# A minibinder at a strand edge of translation initiation factor 5A

The binder covers an exposed β-strand of translation initiation factor 5A from Methanosphaera stadtmanae. This surface is rich in serine and threonine and leads into a proline-glycine-lysine loop, while a second loop places a lysine and a glutamine alongside it.

Target sequence: MATKVAEIKTLKQGKYLVLGGEASKITSISTSSPGKHGAAKARIEAVGIFDNQKRSLVKPVNAKVDIPIIDKRVGQVLAIMGEEVQLMDLETYETIDLPIPEDLKGDIAEGKEVEYIEAMGNMKIMRTKGGN

Starting binder sequence: SVKYETVEIDGYTLKIRWELTDEGVLFEYELKNEDGEVVNELEKEFPNMKEAREFRKKLEQEIREFIREFREEEAQ

Backbone model:
Amino acid sequence: MATKVAEIKTLKQGKYLVLGGEASKITSISTSSPGKHGAAKARIEAVGIFDNQKRSLVKPVNAKVDIPIIDKRVGQVLAIMGEEVQLMDLETYETIDLPIPEDLKGDIAEGKEVEYIEAMGNMKIMRTKGGN
Amino acid sequence: SVKYETVEIDGYTLKIRWELTDEGVLFEYELKNEDGEVVNELEKEFPNMKEAREFRKKLEQEIREFIREFREEEAQ
Repeated sequence: MATKVAEIKTLKQGKYLVLGGEASKITSISTSSPGKHGAAKARIEAVGIFDNQKRSLVKPVNAKVDIPIIDKRVGQVLAIMGEEVQLMDLETYETIDLPIPEDLKGDIAEGKEVEYIEAMGNMKIMRTKGGN
Repeated sequence: SVKYETVEIDGYTLKIRWELTDEGVLFEYELKNEDGEVVNELEKEFPNMKEAREFRKKLEQEIREFIREFREEEAQ
């Protein structure tokens, strides 16, 4: 499960980091200069991509964190099976079953292409092709 | 659409930028001391304008408290 290392000072809102062992998207980042001594501090708030849990971190801006490597894939819907769909990955031709996100239930149909991601051993459908 | 504000608080300058996006509101600020140095900044995403406005209502008091504490640290 691939990650890389970066310093907190390179992060921005909308970027990703690993918090609590989970790939997480940054929703808030603030920095403050030290008053007398020390390094500037960063406060990060983020939401887990796969578990939707809020997490936070307070560390010096020069502290190192793990960054998840996000693999973006396209799959074609082969079958709809209640709350899940069977996809065929269009690059590898492997089939997988993934939950249908609540916000995409009206947009998923057999033959549709969807974008999904894989990071740190988890997978999630992100959107249908065509910008849903 | 983008909105800008500049507020003077206790001699410091607070610059705020609001941006409406397809996904919500991007709220940013930068706080400069009397010498023009950036001492605090924030980038924060809100799901809607209501939450961003609620954050904004409390921000100036939080900034006054930050300034007070920052000045005390510098004086030591």

The 76-residue binder pairs its fourth strand with the target strand, so that binder V39, E41, E43 and E45 make backbone hydrogen bonds with target S33, T31, I29 and T27, respectively. The end of the binder's helix and its tail reach target G35 and K36. None of these binders has been made or assayed; structures and outcomes alike are computed. Each step mutates the best design so far, called the working design, and is compared with it.

## The paired strands and their surroundings

Step 1 is N40→K, at a binder strand position where asparagine hydrogen-bonds to target S32 and the backbone of T31. The variant ranks about level with the working design and is not kept. Lysine retains the bond to S32 but not the one to T31, which suggests that the latter is dispensable here.

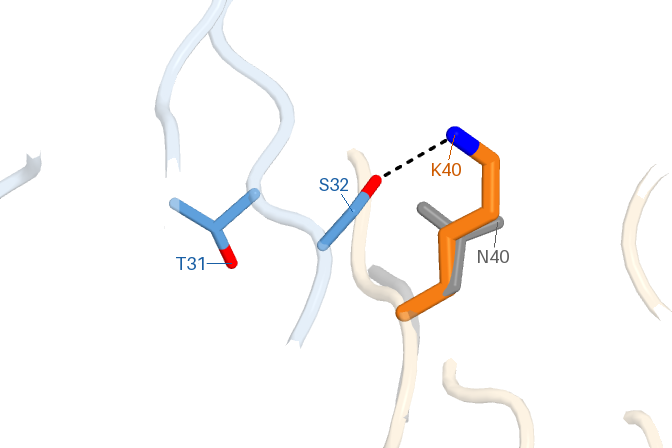
N40→K beside target T31 and S32, with the old side chain in gray, the new one in orange and target residues in blue. These views use one predicted model apiece and draw its polar contacts as dashes; the discussion ignores those that don't recur across predictions.

Step 2 combines E23→H, N40→G and E74→K. Binder E23, in a loop, only grazes target K25, N40 bonds to target T31 and S32, and E74 on the helix rests against target G35. The combination ranks far lower, and the binder can no longer be placed reliably on the target. Glycine may loosen the pairing strand, but its effect cannot be separated from those of the other mutations.

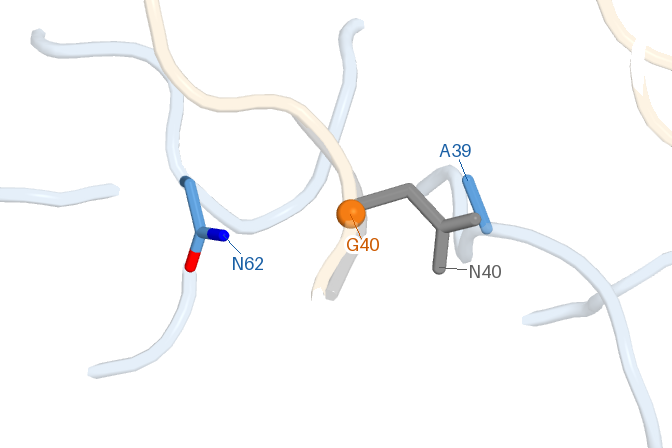
N40→G with target A39 and N62, the old binder laid onto the new pose.

In step 3, V39→T alters the strand residue whose backbone pairs with target S33. The mutation is predicted to diminish binding greatly. Threonine keeps that pairing, yet binder V38 loses its bond to target S33, binder N40 its bond to the target T31 backbone, and binder E45 its packing against target T27. Since threonine is nearly the shape of valine, the likely cause is the polar hydroxyl that replaces a methyl group.

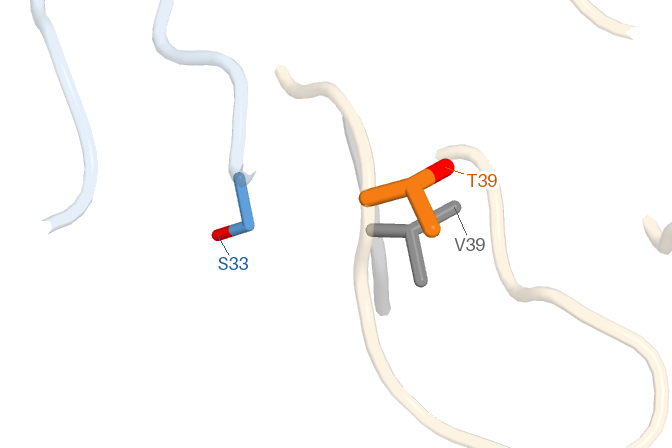
V39→T opposite target S33.

Step 4 joins V39→T to L26→M and E73→Q. Binder L26, on the third strand, leans on target Q13, and E73 on the helix just brushes target G35 and K36. This variant is expected to be a much weaker binder. Methionine still meets Q13, while Q73 has no lasting contact. New contacts appear, including a salt bridge from binder E37 to target K36, but V38 and N40 lose the same bonds as before. The threonine may be enough to explain the result.

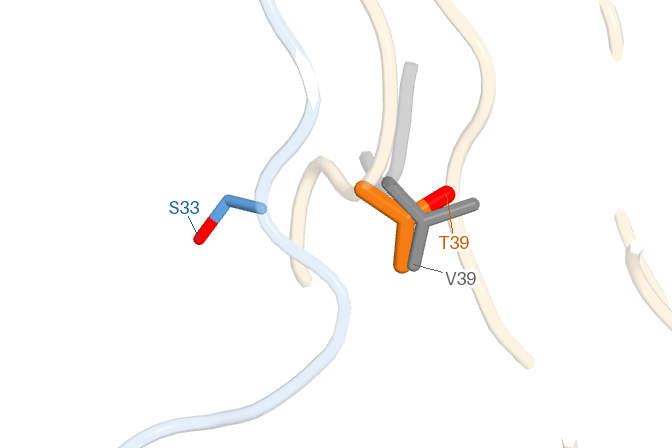
V39→T in the combined variant, with target S33.

Step 5, V39→F, puts an aromatic ring on the same backbone partner of target S33. The modelled interface deteriorates severely, leaving no dependable arrangement of the two chains. Hydrophobicity alone seems insufficient, and the position probably needs a side chain that is compact as well as nonpolar.

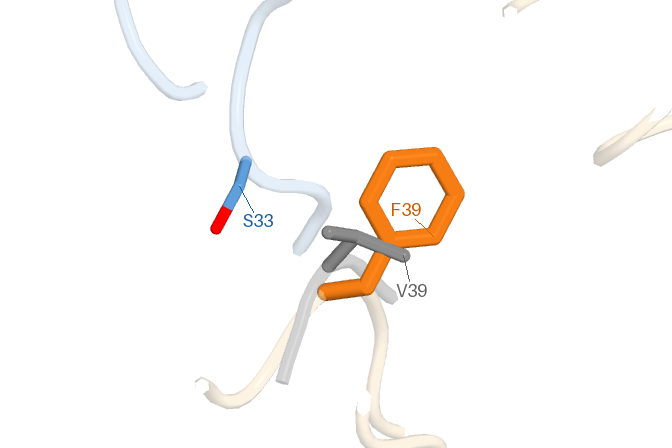
V39→F with target S33.

Farther along the strand, binder K44 lies against target S28 and forms a salt bridge with target E45. Step 6 makes K44→T, and the design ranks lower. Threonine hydrogen-bonds to target S28 and the T27 backbone, but the salt bridge disappears, as does the contact of binder L26 with target Q13. The added hydrogen bonds apparently do not make up for a long, positive side chain that reaches the target's carboxylate.

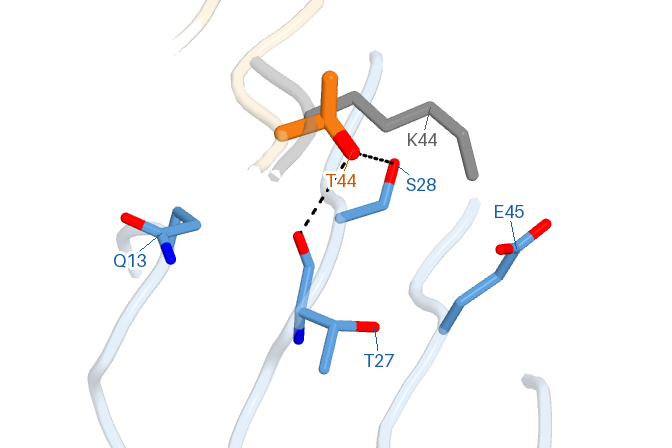
K44→T among target Q13, T27, S28 and E45.

Step 7 applies V39→L, E41→F and K44→S to the strand. The original valine pairs with target S33, the glutamate bonds to target T31 through backbone and side chain, and the lysine bridges to target E45. Together the mutations are expected to reduce affinity sharply. No trustworthy placement emerges, so contacts cannot apportion the loss, although it agrees with the earlier sensitivity of positions 39 and 44. The starting sequence remains the working design.

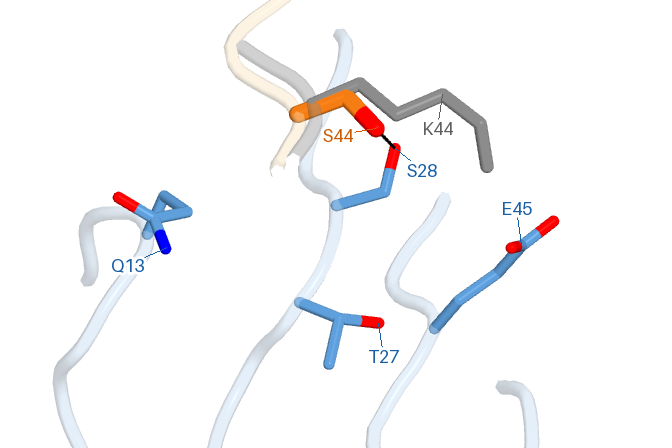
K44→S with target Q13, T27, S28 and E45.

## The target loops flanking the strand

Step 8 is E43→Q. This binder glutamate forms a salt bridge with target K12, bonds to the backbone of target Q13, and both pairs with and rests on target I29. The mutation is predicted to boost binding, and it enters the working design. Glutamine preserves the Q13 and I29 contacts and lies against K12 without a charge pair. Elsewhere, binder F70 gains contact with target P34 and binder V38 releases target S33. An amide can donate a hydrogen bond to a backbone carbonyl and costs less to desolvate than a carboxylate, which may outweigh the lost salt bridge.

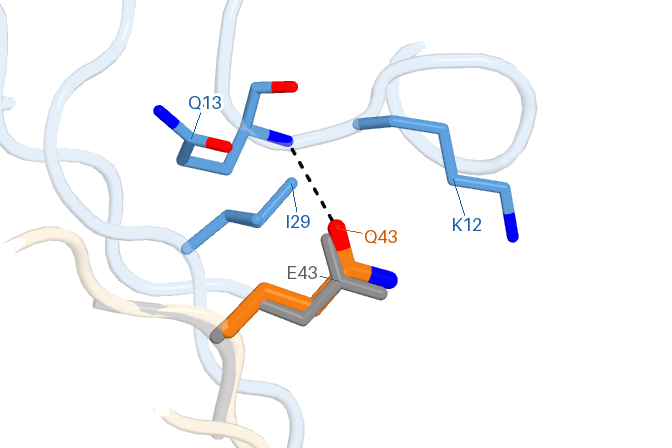
E43→Q among target K12, Q13 and I29.

Step 9 brings together W18→Y, E41→T and E73→D. Binder W18, on the second strand, has no persistent target contact, E41 bonds to target T31, and E73 now touches target G35 and bonds to its backbone. The variant ranks higher, and all three mutations are carried forward. The new residues make much the same contacts as the old, so these do not explain the gain. Threonine's preference for strands and aspartate's shorter reach are plausible contributors, but no mutation is tested alone.

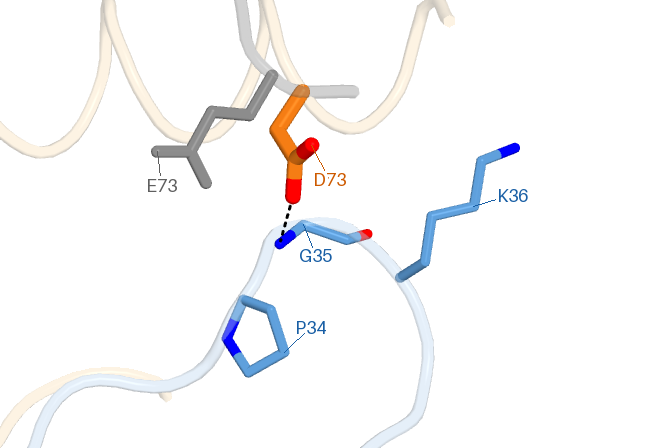
E73→D beside target P34, G35 and K36.

In step 10, E74→S shortens a helix residue that sits against target G35. Predicted binding is essentially unchanged, and E74 stays. Serine keeps the contact and adds a hydrogen bond to the G35 backbone. Such a bond may merely replace one to water, bringing little net benefit.

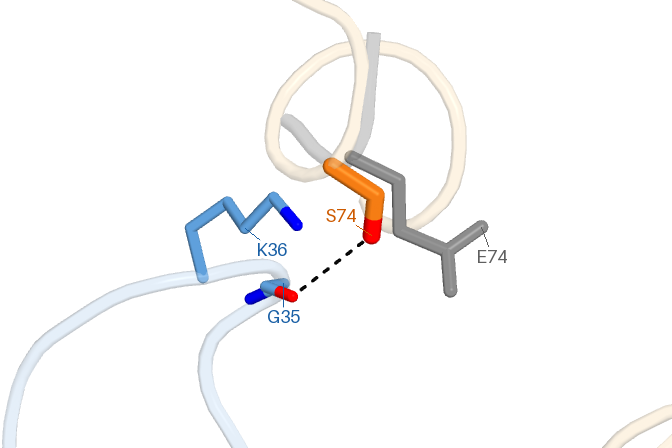
E74→S near target G35 and K36.

The ring of binder F70, also on the helix, now spreads across target S33, P34 and G35. With F70→Y in step 11, the modelled interface improves slightly, and tyrosine joins the working design. It covers the same residues, while binder D73 comes to touch target K36 and the side chain of binder Q76 hydrogen-bonds to that lysine. Aromatic faces suit proline and glycine surfaces, and the small gain may reflect a subtle resettling of the helix end.

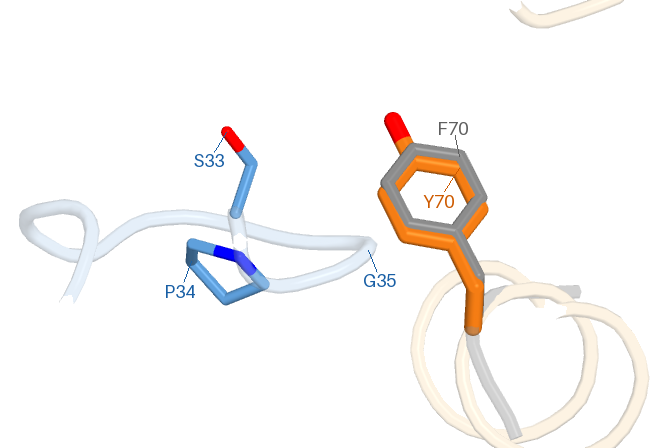
F70→Y against target S33, P34 and G35.

## Along the binder's fourth strand

Step 12 tries V39→T in this updated setting, where valine still pairs with target S33. The result is expected to be a weaker binder and is set aside. The pairing survives, but the side chains of binder N40 and T41 lose their bonds to the target T31 backbone, forming other local contacts instead, and binder F66 leaves target S32. Again, a polar group at position 39 seems to disturb its neighbours.

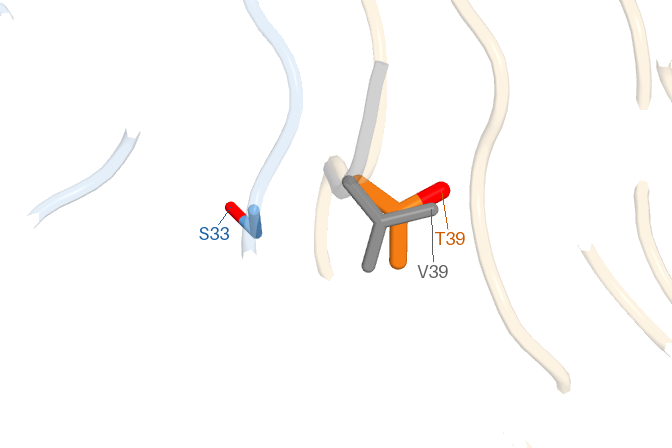
V39→T in the updated design, opposite target S33.

Step 13, L42→M, replaces a leucine that lies over target S30. The ranking hardly moves, so leucine is retained. Methionine covers the same serine, although binder T41 loses a bond to the target T31 backbone and binder D73 and Q76 lose contacts with target K36. Either nonpolar side chain appears adequate on this small surface.

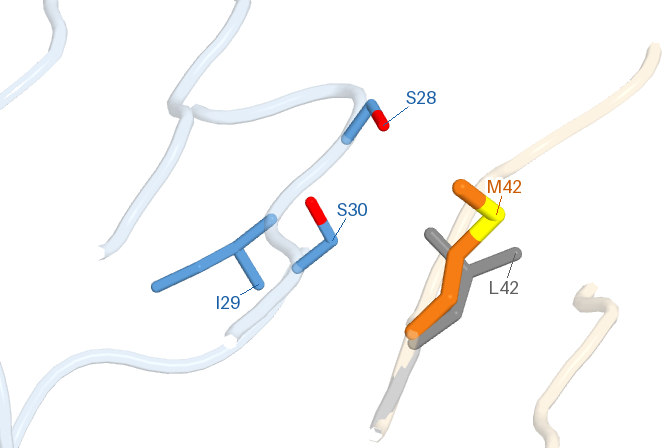
L42→M alongside target S28, I29 and S30.

Binder E45 hydrogen-bonds to target Q13, touches both Q13 and T27, and pairs with the T27 backbone. Step 14 removes its side chain through E45→G. Expected affinity stays about the same, and the mutation is not adopted. Glycine keeps only the backbone pairing, which suggests that the main chain supplies most of what this position contributes.

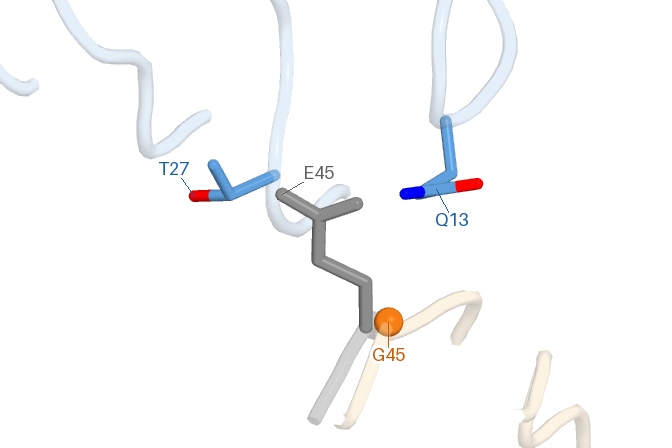
Binder E45→G with target Q13 and T27.

## The rim of the interface

Step 15 is D73→Q, at the helix position where aspartate nestles against target G35 and K36 and bonds to their backbones. The variant probably ranks lower, and aspartate remains. Glutamine touches only target P34, while binder Y70 loses that proline and binder Q76 its bond to target K36. A carboxylate may be better suited to accepting hydrogen bonds from this loop, consistent with glutamate also bonding to G35 earlier.

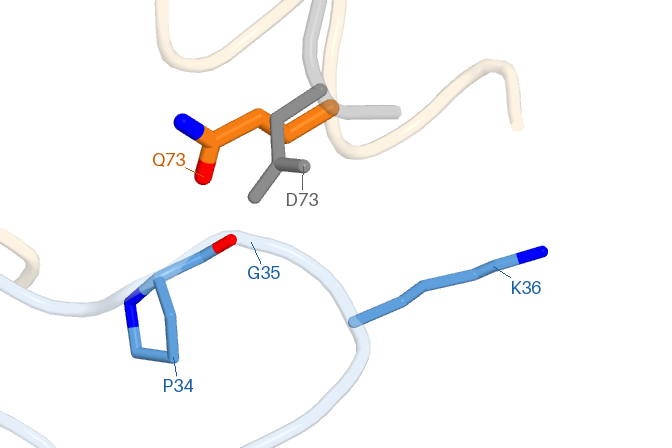
D73→Q beside target P34, G35 and K36.

In step 16, L26→T changes the third-strand leucine that leans on target Q13. The modelled interface neither improves nor deteriorates appreciably, and L26 is kept. Threonine hydrogen-bonds to Q13, while binder F66 parts from target S32 and binder Q76 loses its bond to target K36. The target glutamine seems to accept either a nonpolar neighbour or a polar partner.

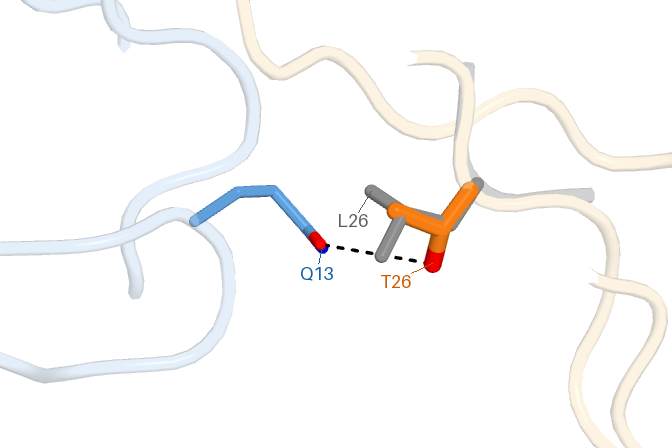
L26→T next to target Q13.

## The interface as a whole

The best design is the one from step 11, carrying W18→Y, E41→T, E43→Q, F70→Y and E73→D. It ranks far higher than the start, and its interface is predicted with confidence.

Final binder sequence: SVKYETVEIDGYTLKIRYELTDEGVLFEYELKNEDGEVVNTLQKEFPNMKEAREFRKKLEQEIREFIREYREDEAQ

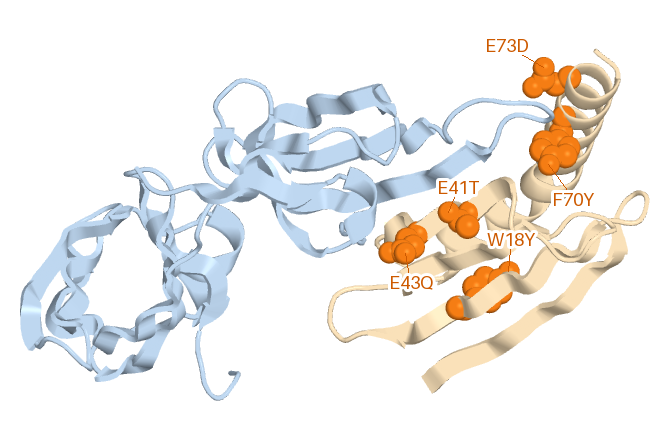
The whole final complex, with the target in pale blue, the binder in pale orange and side chains that differ from the start as orange spheres.

The predictions favor a binder strand whose positions 39, 41, 43 and 45 pair with the target backbone from S33 to T27. Along it they prefer compact, nonpolar valine at 39, neutral glutamine at 43 beside target K12 and Q13, and lysine at 44 to reach target E45. Threonine fits at 41, though its own contribution is unresolved. On the helix they favor an aromatic ring at 70 over target P34 and G35, with tyrosine slightly ahead, and probably a carboxylate at 73 for the loop backbone.

Binder positions 26, 40, 42, 45 and 74 tolerate the single mutations tried, without predicted gain. The changes to avoid are a polar or bulky residue at 39, loss of the lysine at 44 and, less certainly, glycine at 40 or glutamine at 73. On this polar surface, an extra hydrogen bond does not by itself raise predicted affinity.